# A helical minibinder against an actinomycete anti-sigma factor

The starting design is a 64-residue minibinder that lays two helices across an anti-sigma regulatory factor (a Ser/Thr protein kinase) from Actinomycetes. All structures and binding effects here are computational predictions, with no experimental measurements behind them.

Target sequence: MATVRDPVVVPGDVPSLELVTRYVLSVVDGLLTPPAVYRMRLAADEVATNIVTHGYAENDRTGVLEVDGGADGDRVWIRFRDSAPPFDPRDRCHAPDLAVPLARRPVGGLGLHLVFTMLDDFEYEREGDRNRNTLIMRRDPAR

Starting binder: VEEEFEELLRFFRRLIRRLRRSIREAEEEGDERLARYLKRFLRKVERIERENREIQAEWRRRQQ

Folding the sequences together gives this model.
């Protein structure tokens, strides 16, 4: 079953993150089990937050966040596109149980650990001047 | 489905415990910026855990 929803474009700022969450839920409700819906929502929230905060705000940039999603076979996916500088979330993941002294380390990274723990797969690609992040959950995996 | 709920709840509960421990450590070291970050993240995870429990409860009612 292949389903692709029309993309939504929102401002790349903190107030607009709520719109991203609502869009993500509208795509994945009915395509994933309820626990898997929460996993995707959590991951999508963290990815979108990182784009807005690290991609745009920290670089004094303004831009949009394009979101689309759908299903193809056993894959349900949410995809973000942004025009921030290149940023592969896989390079900045931090595990919460690290022995690293917490008082001295930079804030951030815990959310990305959560992302990669919650998803079945994750893809990053730089498309010209845009980052593309694809979040993937599989439905009906062997359990 | 029930096993998926339980796995996710266990994950969040472990994460909450670790965050609370990390917040205490940050406060003991006087790192107020890290403590605020961790507290904000903790509140988010606690909200998500509650929502997951509510959805599990509703799913269980449908199974009856």

The binder's N-terminus covers target Thr33, Pro34 and Pro35, and its first helix continues past target Leu42, Leu114 and Met118. Its second helix runs from the target loop at Val107 to target Tyr38, forming salt bridges with Glu46 and Arg41.

Each candidate is compared with the parent, the best design so far. Mutations are always in the binder, and the partners they touch belong to the target.

## The aromatic face and its borders

Candidate 1 changes Phe11 to Leu and Glu51 to Ile. Phe11 lies against target Leu114, Thr117 and Met118, while Glu51 touches Tyr38 and pairs with Arg41. Predicted binding is weaker, and no reliable binding arrangement emerges. Isoleucine cannot form the salt bridge, a plausible cost, though the smaller side chain at 11 may also contribute.

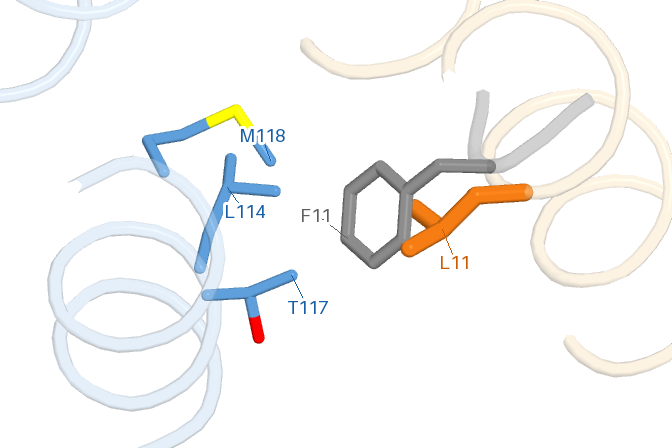
Phe11 to Leu beside target Leu114, Thr117 and Met118, with the old side chain gray, the new one orange and target residues blue. Dashes in these pictures mark polar contacts in a single prediction; the description keeps to bonds found in a majority of the models.

Candidate 2 combines Phe11 to Ser, Arg18 to Asn and Phe41 to Tyr. Besides Phe11's patch, this involves Arg18's faint contact with target Leu98 and Phe41's seat on Leu110, Gly111 and Leu114. The set is predicted to be harmful, leaving the binder's placement uncertain. Bringing hydroxyl groups to two largely nonpolar patches may be responsible.

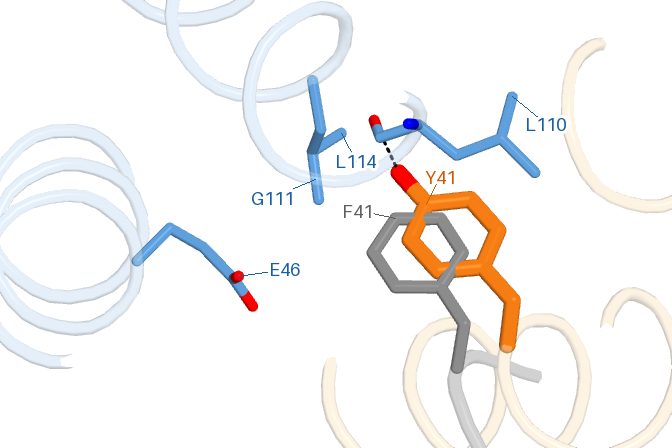
Phe41 to Tyr, with target Glu46, Leu110, Gly111 and Leu114.

Candidate 3 changes Leu34 to Val and Ile55 to Leu, at residues touching target Leu102 and Ala103, and Tyr38, respectively. The pair is expected to help, and this becomes the parent. Val34 only grazes Val107, while Leu55 stays against Tyr38. The contacts do not explain the gain, and neither mutation can be credited alone.

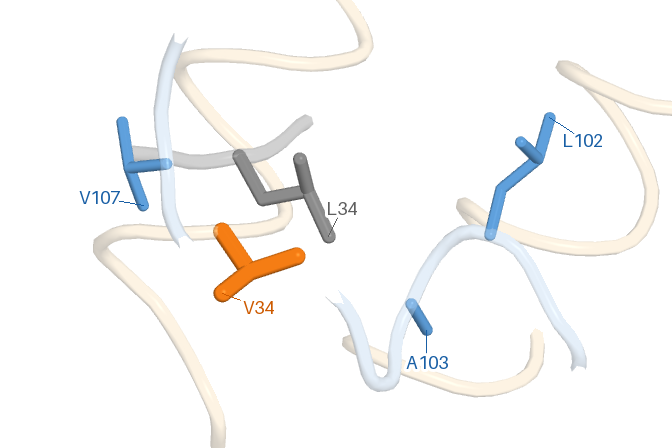
Leu34 to Val, with target Leu102, Ala103 and Val107.

Candidate 4 carries Val1 to Trp and Phe11 to Tyr. Val1 rests on target Thr33 and Pro35, and Phe11 on its usual patch. Predicted binding is weaker. Trp1 adds Pro34, but Tyr11 loses Leu114, and binder Glu4 and Arg33 lose packing against Thr33 and Val107. The added bulk may disturb the seating of both helices.

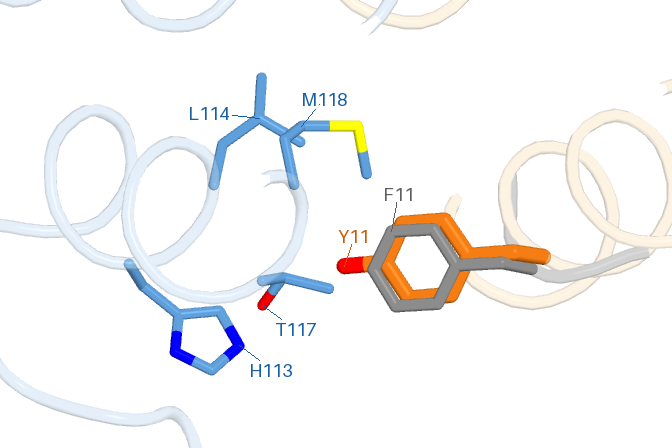
Phe11 to Tyr, with target His113, Leu114, Thr117 and Met118.

Candidate 5 makes three mutations: Phe12 to Arg, Arg33 to Thr and Ile48 to Arg. The old residues touch, in order, target Met118, Val107, and Tyr38 with Leu42. The result is predicted to be very harmful, and the binder shifts. Arg12 merely brushes Tyr38, and Thr33 of the binder has no steady partner. Arg48 reaches Thr21 and pairs with Asp45, but also approaches the like-charged Arg41. A new salt bridge apparently cannot repay putting charges into the hydrophobic center.

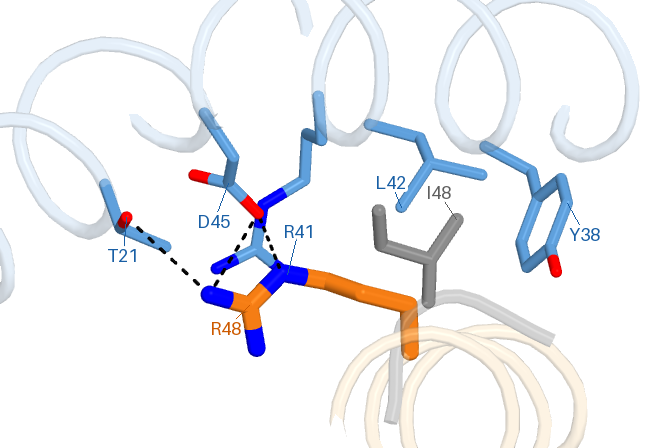
Ile48 to Arg, with the old binder overlaid on the new pose, near target Thr21, Tyr38, Arg41, Leu42 and Asp45.

## The N-terminus and the target's Thr33–Pro35 corner

Candidate 6 changes Val1 to His, Glu4 to Asp and Leu55 to Met. Val1 and Glu4 both cover target Thr33 and Pro35, Glu4 also hydrogen-bonds to Thr33, and Leu55 meets Tyr38. Predicted binding is much weaker, with no dependable placement. Aspartate keeps the charge but is shorter, so it may fall short of Thr33.

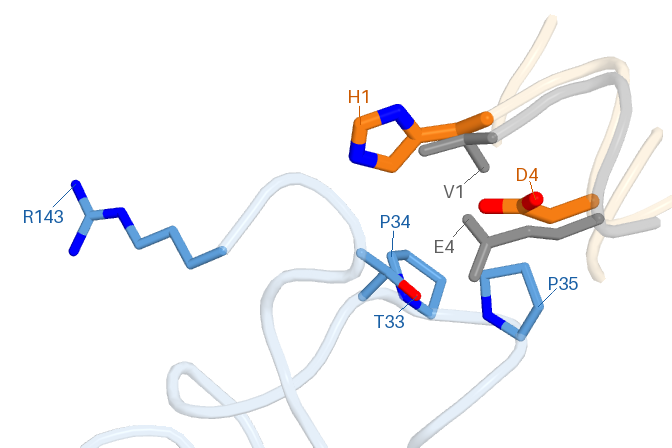
Val1 to His and Glu4 to Asp, with target Thr33, Pro34, Pro35 and Arg143.

Candidate 7 pairs Glu4 to Asp with Phe41 to Gln, altering the bond to target Thr33 and the ring against Leu110. This is expected to hurt badly, and again the arrangement is unresolved. The recurrence casts suspicion on Asp4, although a polar amide beside Leu110 could be damaging in itself.

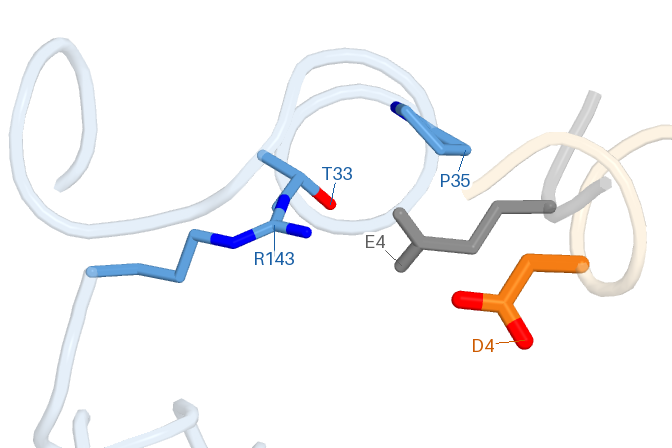
Glu4 to Asp, with target Thr33, Pro35 and Arg143.

Candidate 8 brings together Glu4 to Gln, Phe11 to Glu and Glu51 to Tyr. These residues hold target Thr33, the Leu114–Met118 patch, and Tyr38 with Arg41. The combination is predicted to be very harmful, and no trustworthy complex results. Glutamine preserves the length at 4, but charge on a nonpolar patch and a lost salt bridge are both likely liabilities.

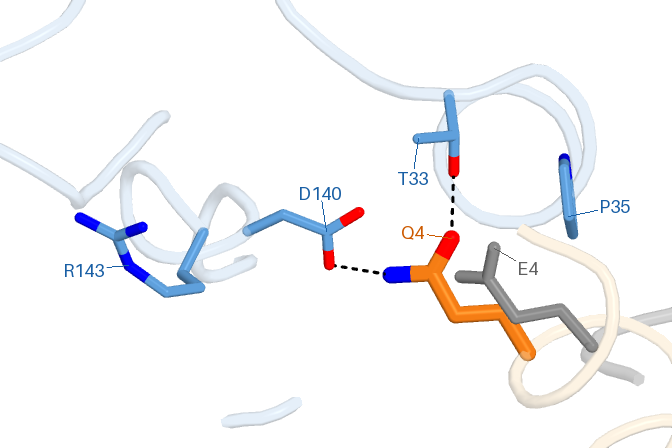
Glu4 to Gln, with target Thr33, Pro35, Asp140 and Arg143.

Candidate 9 changes Val1 to Gln and Leu38 to Gln. Val1 covers target Thr33 and Pro35, whereas binder Leu38 only skims Leu110. Predicted binding is weaker. Gln1 trades Pro35 for Pro34, and Gln38 remains marginal. Losing Pro35 may matter, as may a polar residue at 38 weakening the binder's own packing.

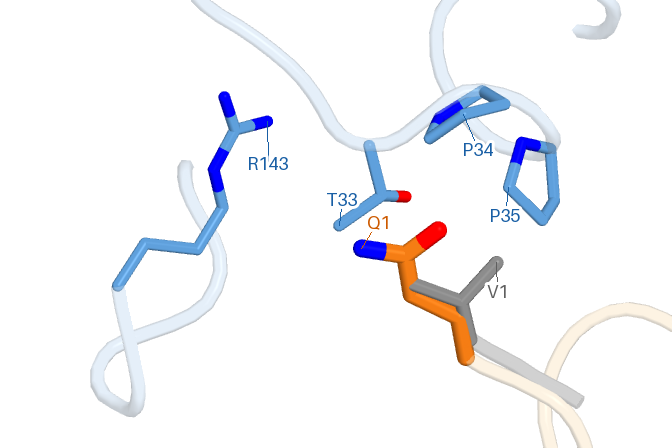
Val1 to Gln, with target Thr33, Pro34, Pro35 and Arg143.

## Along the first helix to the target's Val107 loop

Candidate 10 carries Phe11 to Lys, Arg18 to Ala and Ser22 to Gly. Phe11 spans its patch, Arg18 grazes target Pro96 and Asp97, and Ser22 has no steady partner. The mutations are expected to hurt. Ala18 meets Leu98, but Lys11 keeps only a trace of contact with Thr117, and binder Glu51 loses its salt bridge. Lysine probably covers the patch poorly, and glycine, still without a partner, may loosen the helix.

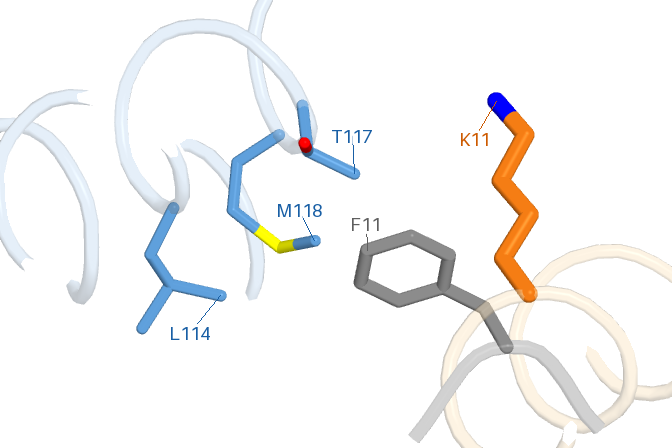
Phe11 to Lys, with target Leu114, Thr117 and Met118.

Candidate 11 changes Val1 to Ala, Arg18 to Leu and Glu29 to Gln. Of these, only Val1 has firm partners, target Thr33 and Pro35. Predicted binding is weaker. Leu18 meets Leu98, Gln29 brushes Pro101, and binder Glu4 gains a salt bridge to Arg39. However, Ala1 and Glu4 both lose packing against Thr33, and binder Arg33 leaves Val107, losses that may outweigh the additions.

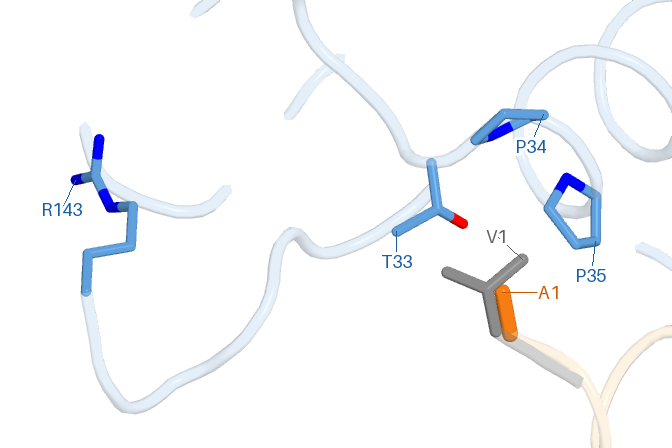
Val1 to Ala, with target Thr33, Pro34, Pro35 and Arg143.

Candidate 12 combines Arg33 to Glu with Tyr37 to Phe. Arg33 touches target Val107, while Tyr37 lies along Val107, Gly108 and Leu110 and hydrogen-bonds to the Leu110 backbone. The pair is predicted to be harmful. Glu33 makes no lasting contact and Phe37 retains only Val107, though binder Leu55 gains Pro34. The missing hydroxyl is a likely cause, since it can fasten the ring to the loop.

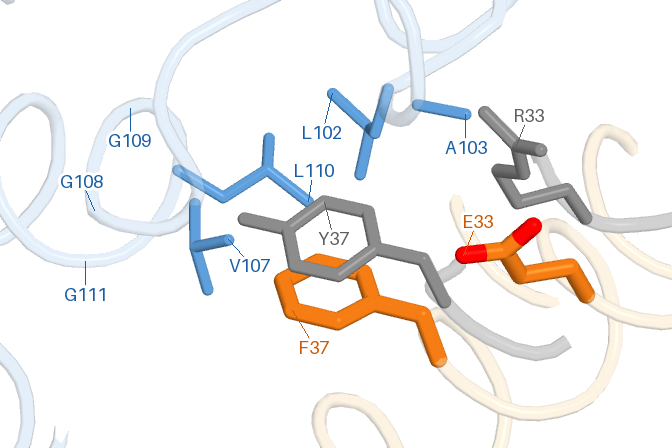
Tyr37 to Phe and Arg33 to Glu, with target Leu102, Ala103 and the stretch from Val107 to Gly111.

## The surface around target Leu42 and Leu114

Candidate 13 changes Phe11 to Ile, Arg33 to Glu and Ile48 to Met. The old residues touch, in order, the target's Leu114–Met118 patch, Val107, and Tyr38 with Leu42. Predicted binding is much stronger, and all three mutations pass into the new parent.

Ile11 retains only Thr117, and Glu33 has no steady partner. Met48 bridges Leu42 and Leu114, and its backbone hydrogen-bonds to Tyr38. Binder Phe12 gains Tyr38 as Asn52 loses it. Flexible methionine may fill space that the smaller Ile11 leaves, though no mutation is tested alone. The presence of Glu33 here also points to Phe37 as the problem in candidate 12.

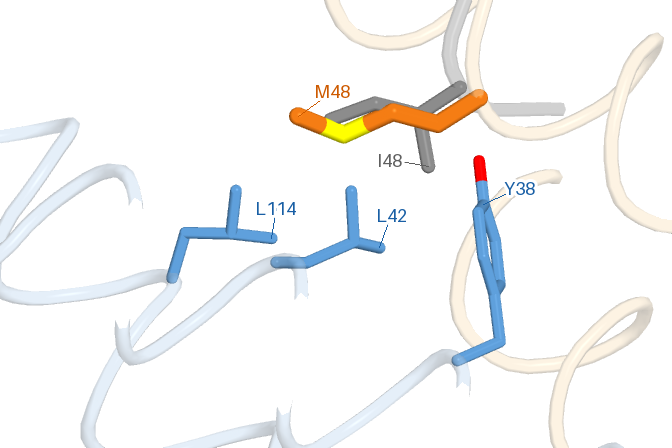
Ile48 to Met, with target Tyr38, Leu42 and Leu114.

Candidate 14 makes the mutations Ile11 to Lys, Arg18 to Ala and Arg40 to Asp. Ile11 touches target Thr117, Arg18 now rests on Ala99, and Arg40 has no steady partner. This set is expected to hurt. Lys11 hardly reaches Thr117, Ala18 moves to Leu98, and Asp40 stays unengaged. Binder Glu25 and Val34 gain Pro101 and Val107, apparently too little to offset poorer nonpolar cover at 11.

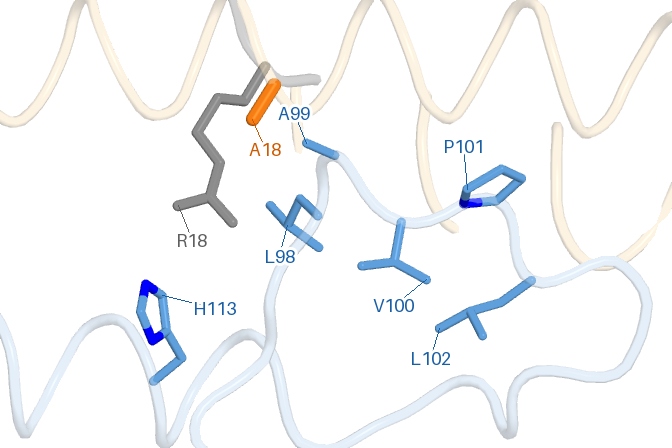
Arg18 to Ala, with target Leu98 through Leu102 and His113.

Candidate 15 changes Leu9 to Ile, Leu15 to Val and Glu28 to Gly. Only Leu15 reaches the target, brushing Leu114. Predicted binding is weaker. Contacts at these positions are unchanged, and binder Asn52 regains Tyr38, so the interface offers no explanation. All three replacements favor helices less, which may destabilize the binder.

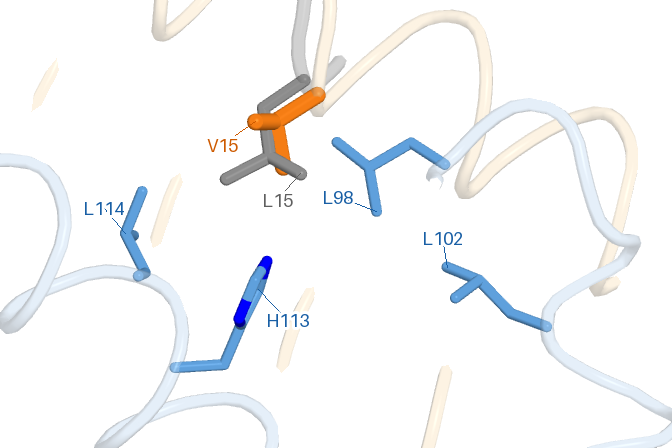
Leu15 to Val, with target Leu98, Leu102, His113 and Leu114.

Candidate 16 carries Phe12 to Leu, Arg18 to Ala and Ser22 to Gly. Phe12 spans target Tyr38, Leu42 and Met118, Arg18 touches Ala99, and Ser22 skims Leu102. The set is predicted to be very harmful. Leu12 only grazes Met118, Ala18 only grazes Leu98, and Gly22 loses contact. Binder Phe5 leaves Pro34 and Met48 loses its hydrogen bond, although Phe41 and Asn52 gain Leu114 and Tyr38. Leucine is probably too small to replace the central ring.

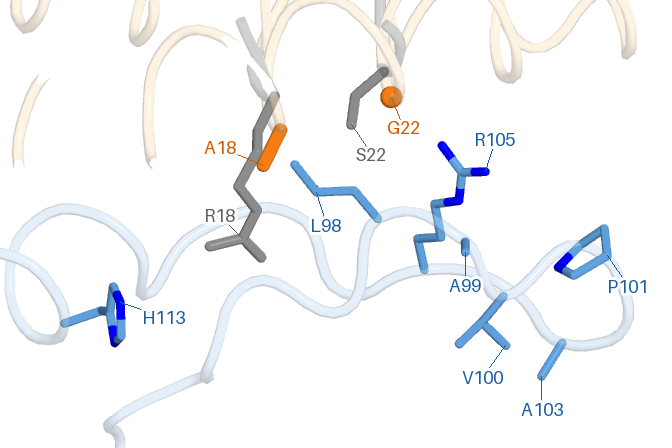
Arg18 to Ala and Ser22 to Gly, with target Leu98 through Pro101, Ala103, Arg105 and His113.

## What the target asks of a binder

The best design is candidate 13, carrying Ile11, Glu33, Val34, Met48 and Leu55. Its modelled interface is confident, and its predicted binding is much stronger than that of the start.

Final binder: VEEEFEELLRIFRRLIRRLRRSIREAEEEGDEEVARYLKRFLRKVERMERENRELQAEWRRRQQ

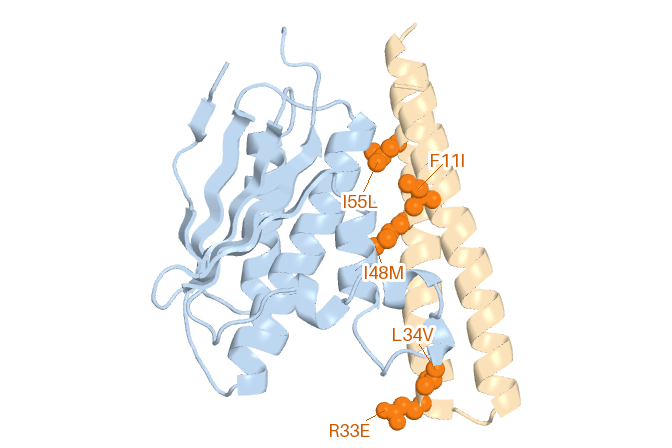
The final complex, with the target pale blue, the binder pale orange and side chains that differ from the start as orange spheres.

The predictions favor a hydrophobic center, with binder Leu8, Phe12 and Met48 covering target Tyr38, Leu42, Leu114 and Met118. Position 12 appears to need a large ring, 48 a flexible nonpolar chain, and 11 a nonpolar residue, with isoleucine accommodated alongside Met48. Binder Val1 and Phe5 cover the target's prolines, Phe41 meets Leu110, and Leu55 meets Tyr38.

Around this center, the predictions favor well-placed polar groups: binder Glu4 to target Thr33, Tyr37 to the Leu110 backbone, Lys44 to Glu46, and Glu51 to Arg41. They disfavor charges at 11, 12 or 48, polar replacements at 41, a shortened acid at 4, and glycine within the first helix. Because the mutations come in groups, each of these preferences remains an inference.